# Side-chain substitutions in a minibinder against a MarR family regulator

A surface that mixes nonpolar side chains with acids, bases and exposed backbone poses a chemical problem: a binder must cover the greasy parts without stranding polar groups away from water. The site examined here, formed mainly by helices and strands, is such a surface. It belongs to a MarR family EPS-associated transcriptional regulator from a Gammaproteobacteria bacterium.

Target sequence: MTDNNKNNDKDLEVLRYLENQEKISQRELSANLGISLGKVNFILKALVEKGNVKARNFINNKNKRAYAYYLTPKGIEEKTRLTINFFKRKMQEYDDIKKELKQLEDEINKNKKENE

Starting minibinder, 68 residues: DEQEARELMILAIQAPSYAQLKKNPPAYSKEEIEEFIEIAKKQKEEYKSERAKKIVQKRIKYLEKLIQ

Co-folded model of the target and the binder:
Amino acid sequence: MTDNNKNNDKDLEVLRYLENQEKISQRELSANLGISLGKVNFILKALVEKGNVKARNFINNKNKRAYAYYLTPKGIEEKTRLTINFFKRKMQEYDDIKKELKQLEDEINKNKKENE
Amino acid sequence: DEQEARELMILAIQAPSYAQLKKNPPAYSKEEIEEFIEIAKKQKEEYKSERAKKIVQKRIKYLEKLIQ
């Protein structure tokens, strides 16, 4: 897996979470993704700078200012691209795993016959 | 049809974003809604499946109501 794929996969995870819950805090996102709060902040800032995400202020249930994050039209197109690329890559990995298992199965069956 | 399946898959990937937009339309500016409309109209022009075009047209109609 390349570093670019790692970055794209984290961007996609963030975008998918934001689509489901735009009012998620950075701390909650950090916990859900299993990455540091600093990394979450970096990813969100980069997504905002690229125009894929926007932040809006709102008043939360504690009457304090909070942020909600929304995918922009550009962000929806980028999420679509990232999703298709992720799916294609995982389908290839699945096919590769199937080949490896078949080869091992054939080897096991050959060795069974030789022990008989 | 393989092209129809591909078009419907793309629309399904985008569906959660449109659901979120319907949940809180004021979160989006008029300019952003117009960008969504532009994207959707381009999809309708490019897509061949009548099923896919119907989905996109429903999205266009909803978006246009938001800026009226």

All structures and outcomes are computed from predicted interfaces, and none is measured. Each step modifies the incumbent, the best design so far.

## Helix 1 and the adjoining loop

The binder is altered by S17G/P26M, and its predicted grip on the target tightens. In helix 1, Ser17 hydrogen-bonds to target Glu19 and rests against target Ile76, whereas Gly17 only grazes them. In the loop, Met26 keeps proline's backbone hydrogen bond to target Arg56. Nearby polar contacts rearrange, with binder Gln20 gaining a bond to the backbone of target Leu71. Neither substitution can be credited alone, and both enter the incumbent.

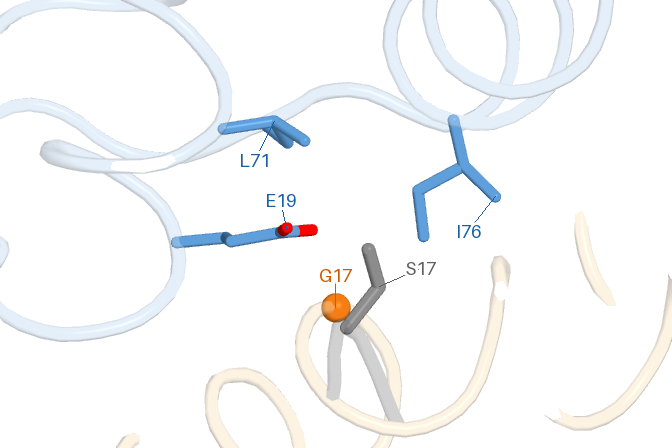
S17G beside target Glu19, Leu71 and Ile76, with the old side chain gray, the new residue orange and target residues blue. Throughout, dashed lines are the polar contacts of just the one model drawn; the description keeps to bonds found in a majority of the models.

## The face opposite target Pro73 and Ile76

The Y18A/F36V variant, set against the incumbent, is a weaker predicted binder. Ala18 gives up tyrosine's marginal contact with target Ile76. In helix 2, Phe36 spans target Thr72, Pro73 and Ile76, but Val36 reaches only the proline. Reduced nonpolar coverage is a likely cause, and the pair is dropped.

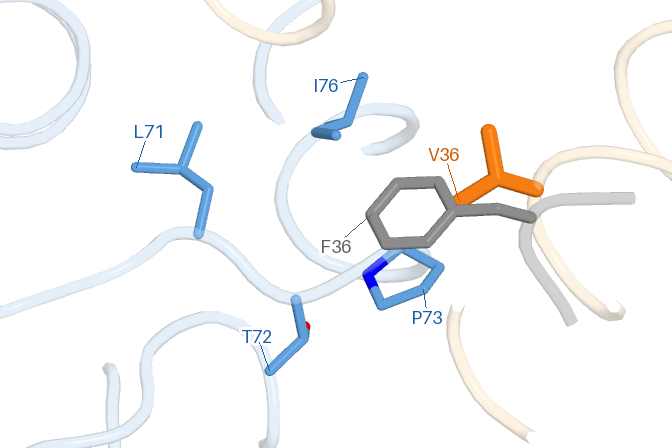
F36V with target Leu71, Thr72, Pro73 and Ile76.

The E35R/F36Y form is predicted to grip about as tightly as the incumbent. Arg35 stays against target Pro73 and adds a salt bridge to target Glu77. Tyr36 still covers target Pro73 and Ile76, trading contact with target Thr72 for a hydrogen bond to the target's Leu71 backbone. The new polar contacts may merely repay the cost of shedding water. The incumbent stands.

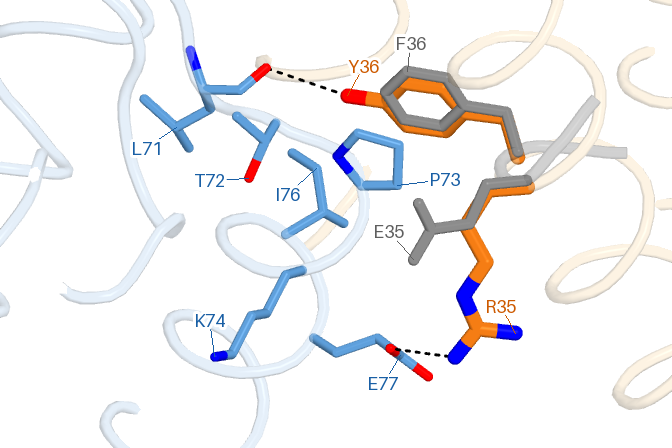
E35R/F36Y with target Leu71, Pro73, Ile76 and Glu77.

## The contact face of helix 1

Swap in Q20G/I39F and the design ends up a far weaker predicted binder. Binder Gln20 hydrogen-bonds to the backbone of target Leu18, Tyr69 and Leu71, and glycine forfeits these bonds. In helix 2, Phe39 keeps isoleucine's contact with target Pro73 but loses target Glu77. The missing amide is the more obvious suspect, although this step does not isolate it. Neither change is kept.

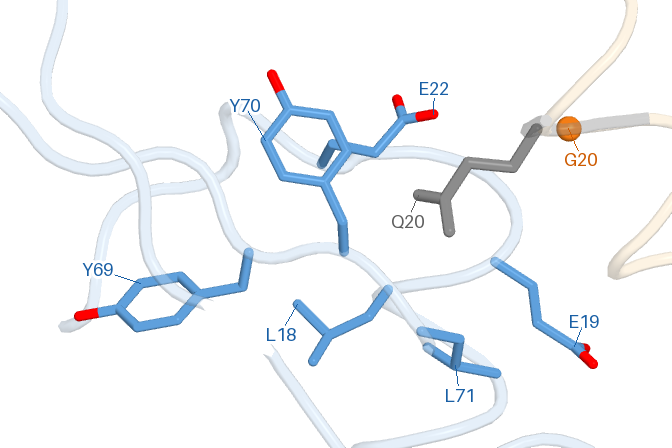
Q20G with target Leu18, Glu19, Glu22, Tyr69, Tyr70 and Leu71.

The binder is altered by Q20I/F36M, and its modelled grip loosens greatly. Ile20 lies against target Glu19 and Tyr70 as glutamine does, but its hydrocarbon side chain cannot bond to their neighbors' backbone. Met36 retains only target Pro73 among the ring's partners. The pair is rejected, and the result suggests that filling position 20 is no replacement for hydrogen bonding there.

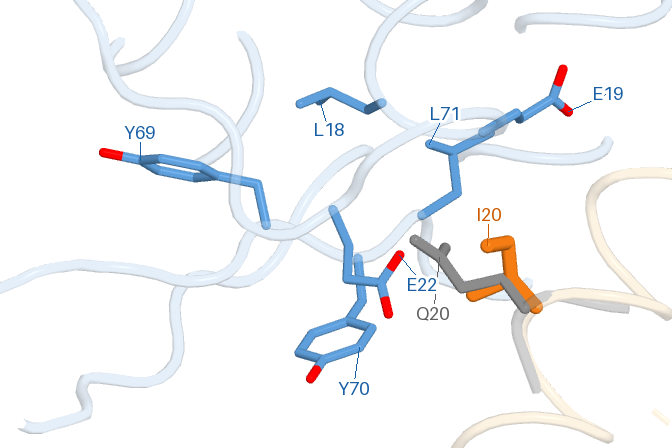
Q20I with target Leu18, Glu19, Glu22, Tyr69, Tyr70 and Leu71.

Compared with the incumbent, the I13V/E32M variant is computed to bind more weakly. Val13 preserves isoleucine's contacts with target Lys79, Thr80 and Thr83. In helix 2, Met32 adds contact with target Thr72 but lacks glutamate's salt bridge to target Lys54. Either the smaller side chain or the lost charge could contribute, and both changes are discarded.

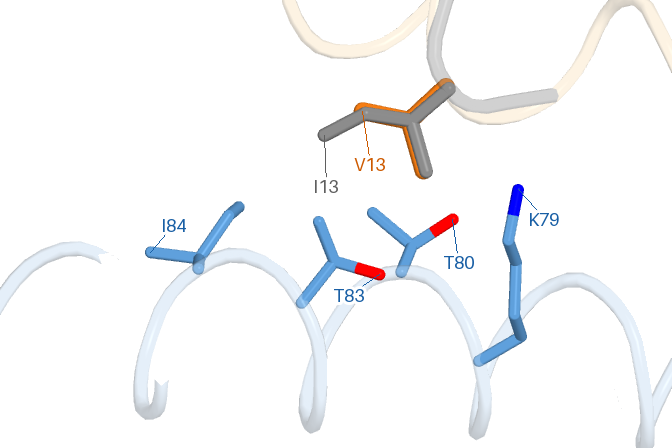
I13V with target Lys79, Thr80, Thr83 and Ile84.

## The loop and its flanking helices

The A27Q/Y28L form is expected to grip far less tightly. In the loop, Ala27 makes a backbone hydrogen bond to target Lys54 and touches target Arg56 and Tyr70; Gln27 engages only the tyrosine. Leu28 also stays on target Tyr70, but has no hydroxyl to renew Tyr28's bond to the backbone of target Leu71. The loop appears less well anchored, and the incumbent remains.

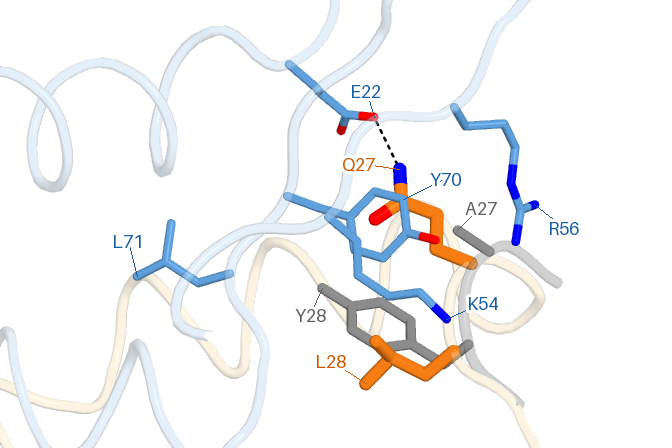
A27Q/Y28L with target Lys54, Arg56, Tyr70 and Leu71.

With G17R/E35L swapped in, predicted binding ends up far weaker. In the incumbent, Gly17 lies close to target Glu19 and Ile76, and Glu35 rests on target Pro73. The variant cannot be placed reliably on the target, so no new contacts explain the result. Crowding by arginine is only a possibility. The pair is set aside.

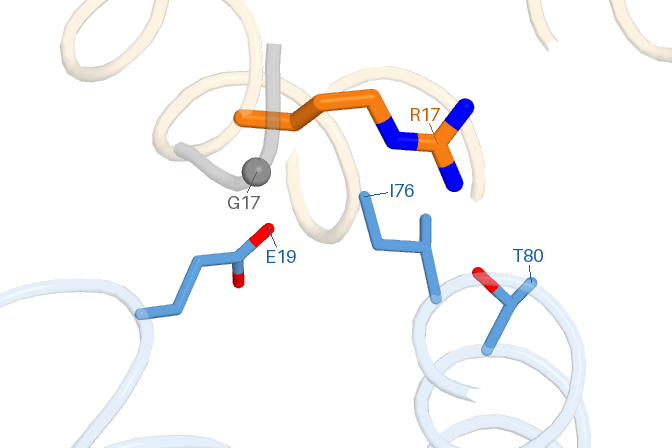
G17R with target Glu19, Ile76 and Thr80.

Altering the binder by E32Y/I39T sharply loosens its predicted grip. The binder sits differently: Tyr32 meets target Glu77 instead of target Lys54 and Pro73, while Thr39 loses isoleucine's hold on target Pro73 and Glu77. Removing a salt bridge and a nonpolar contact together may unseat helix 2. Neither substitution is retained.

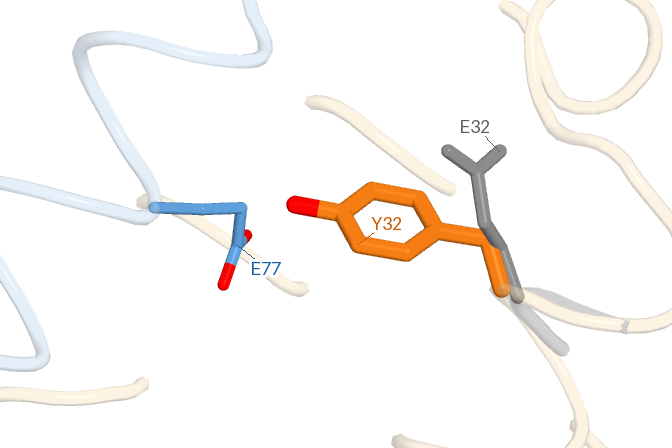
E32Y with target Glu77, the old binder superimposed on the new pose.

The I13W/Q14V variant is a weaker binder than the incumbent in the prediction. In helix 1, Trp13 reaches target Arg16, Phe86 and Phe87 but abandons isoleucine's packing against target Lys79 and Thr80. Val14 touches target Thr80, where glutamine touches target Ile76. Wider reach apparently does not compensate for the original fit, and the incumbent holds.

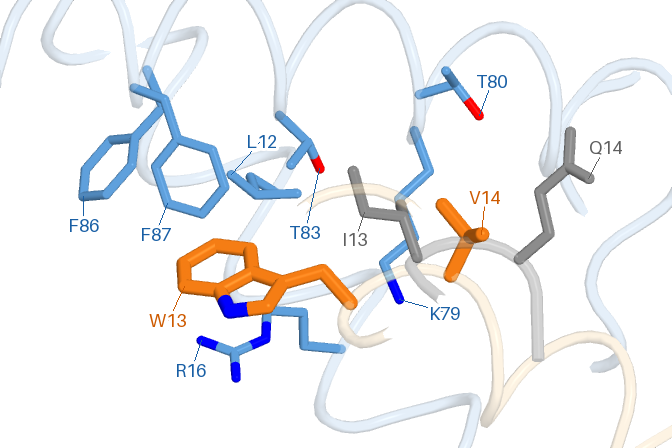
I13W/Q14V with target Arg16, Lys79, Thr80, Thr83, Phe86 and Phe87.

The E32L/I39V form grips about as tightly as the incumbent, as modelled. Leu32 exchanges target Lys54 and Pro73 for target Thr72, and Val39 keeps target Pro73 while losing target Glu77. The salt bridge at position 32 therefore seems dispensable in this combination, which cautions against blaming charge alone for the I13V/E32M result. The pair is not carried forward.

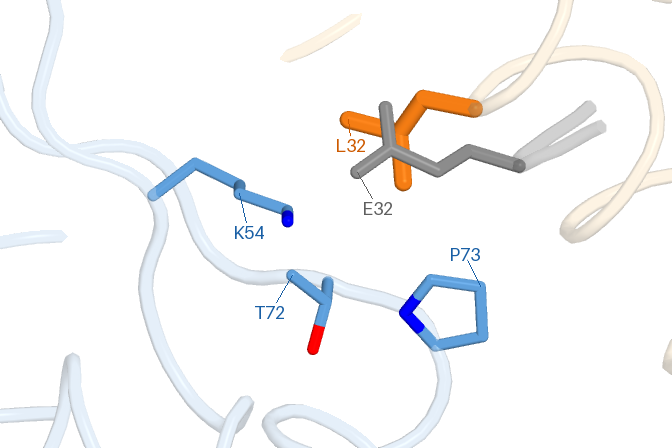
E32L with target Lys54, Thr72 and Pro73.

Swap in A27P/E32M and the design ends up a weaker predicted binder. Pro27 stays on target Tyr70, but its backbone bonds to target Arg56 instead of target Lys54. Met32 again replaces a salt bridge with packing, and binder Gln20 loses its bond to target Leu71. Because E32M is never tested alone, its share is unresolved. The incumbent is unchanged.

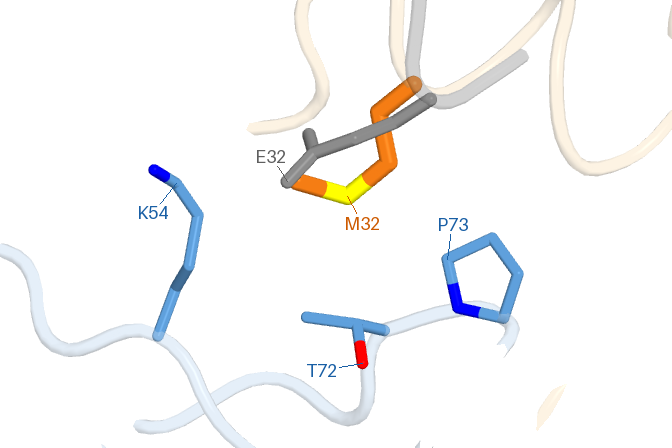
E32M with target Lys54, Thr72 and Pro73.

The binder is altered by A27G/Y28D, and its computed grip becomes much looser. Gly27 only brushes target Arg56. Asp28 forms a salt bridge with target Lys54 but surrenders tyrosine's contacts with target Tyr70 and Leu71, while binder Glu32 and Glu35 leave target Pro73. A charge pair seems a poor exchange for this packing, and the variant is dropped.

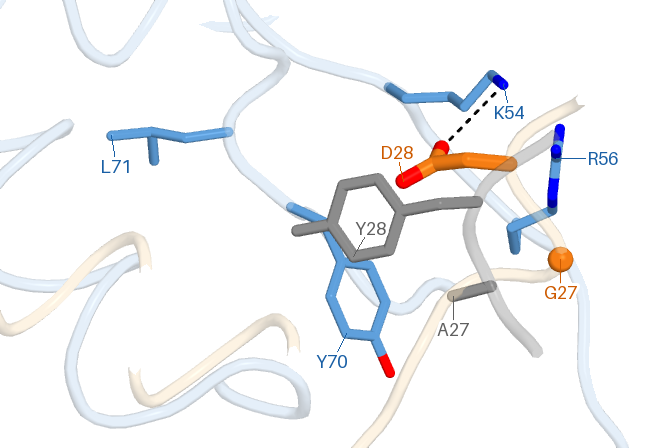
A27G/Y28D with target Lys54, Arg56, Tyr70 and Leu71.

## The target's acidic patch and neighboring strands

The G17V/K23R variant, set against the incumbent, is a stronger predicted binder. Where glycine makes little contact, Val17 nestles against target Glu19, Leu71 and Ile76. Farther along helix 1, Lys23 has no lasting partner, but Arg23 hydrogen-bonds to the backbone of target Glu19 and forms a salt bridge with target Glu22. Compact nonpolar filling and arginine's broad hydrogen-bonding group plausibly both help. Both substitutions join the incumbent.

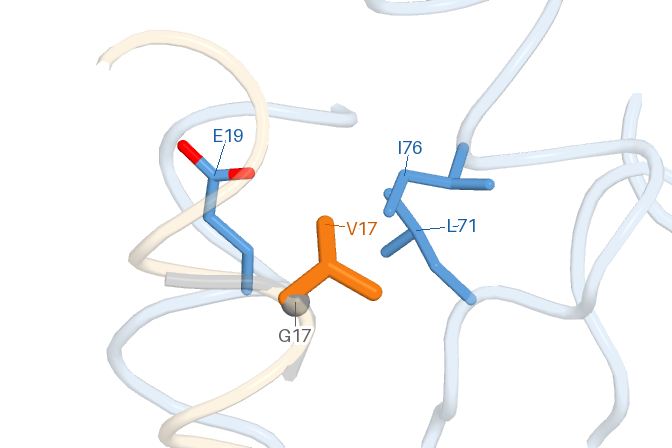
G17V with target Glu19, Leu71 and Ile76.

The R23Y/Y28W form is predicted to grip far less tightly. Tyr23 loses arginine's interactions with target Glu19 and Glu22. Trp28 retains tyrosine's contacts with target Tyr70 and Leu71, yet binder Gln20 loses its bonds to target Leu18 and Tyr69. The polar network around helix 1 appears disrupted, possibly by either change, and neither is kept.

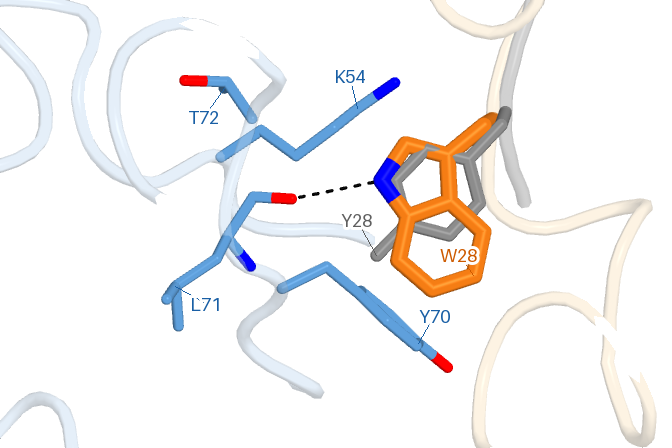
Y28W with target Lys54, Tyr70, Leu71 and Thr72.

With A27V/E32K swapped in, the design ends up a far weaker predicted binder. Its placement shifts, and Val27 meets target Pro73 instead of alanine's partners, target Lys54, Arg56 and Tyr70. Lys32 pairs with target Glu77 rather than target Lys54. Charge reversal and added loop bulk may each disfavor the original arrangement. The incumbent stays.

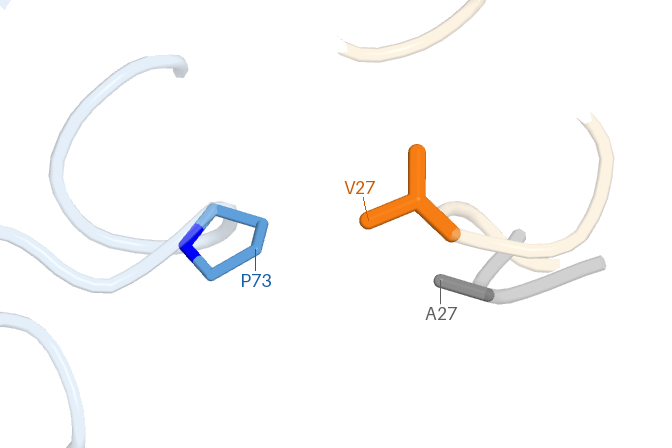
A27V with target Pro73, the old binder superimposed on the new pose.

## The assembled interface

The best design carries S17V/K23R/P26M relative to the start. It is predicted to bind far better, with a confidently modelled interface.

Final sequence: DEQEARELMILAIQAPVYAQLKRNPMAYSKEEIEEFIEIAKKQKEEYKSERAKKIVQKRIKYLEKLIQ

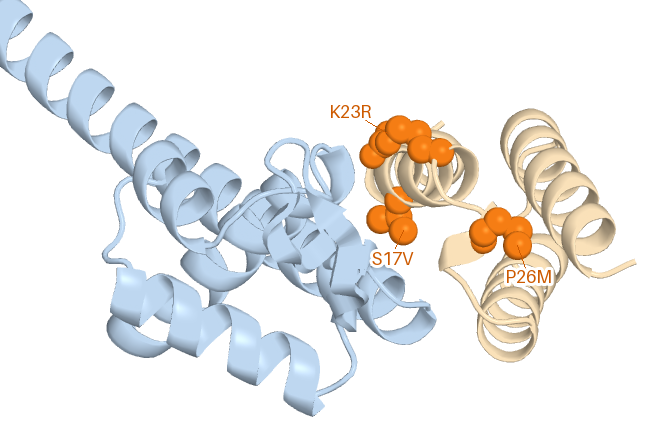
The final complex, with the target pale blue, the binder pale orange and side chains that differ from the start as orange spheres.

Because substitutions come in pairs, preferences at single positions are inferences. On helix 1, the predictions favor Ile13 against target Lys79, Thr80 and Thr83, and a compact nonpolar Val17 beside target Leu71 and Ile76. They also favor the Gln20 amide for exposed target backbone and a positive Arg23 for target Glu22. In the loop, they favor small Ala27 and aromatic, hydrogen-bonding Tyr28 against target Tyr70. On helix 2, they favor phenylalanine or tyrosine at 36 and isoleucine or valine at 39 over target Pro73, with glutamate at 32, although leucine appears tolerated.

The predictions disfavor variants that remove the amide at 20 or the ring at 36, resize Ile13, replace Ala27 or Tyr28, or put arginine at 17, tyrosine at 23, or lysine, tyrosine or methionine at 32. Overall, they favor closely fitting side chains that preserve hydrogen bonds to the target's backbone over bulk or salt bridges gained at the expense of that fit.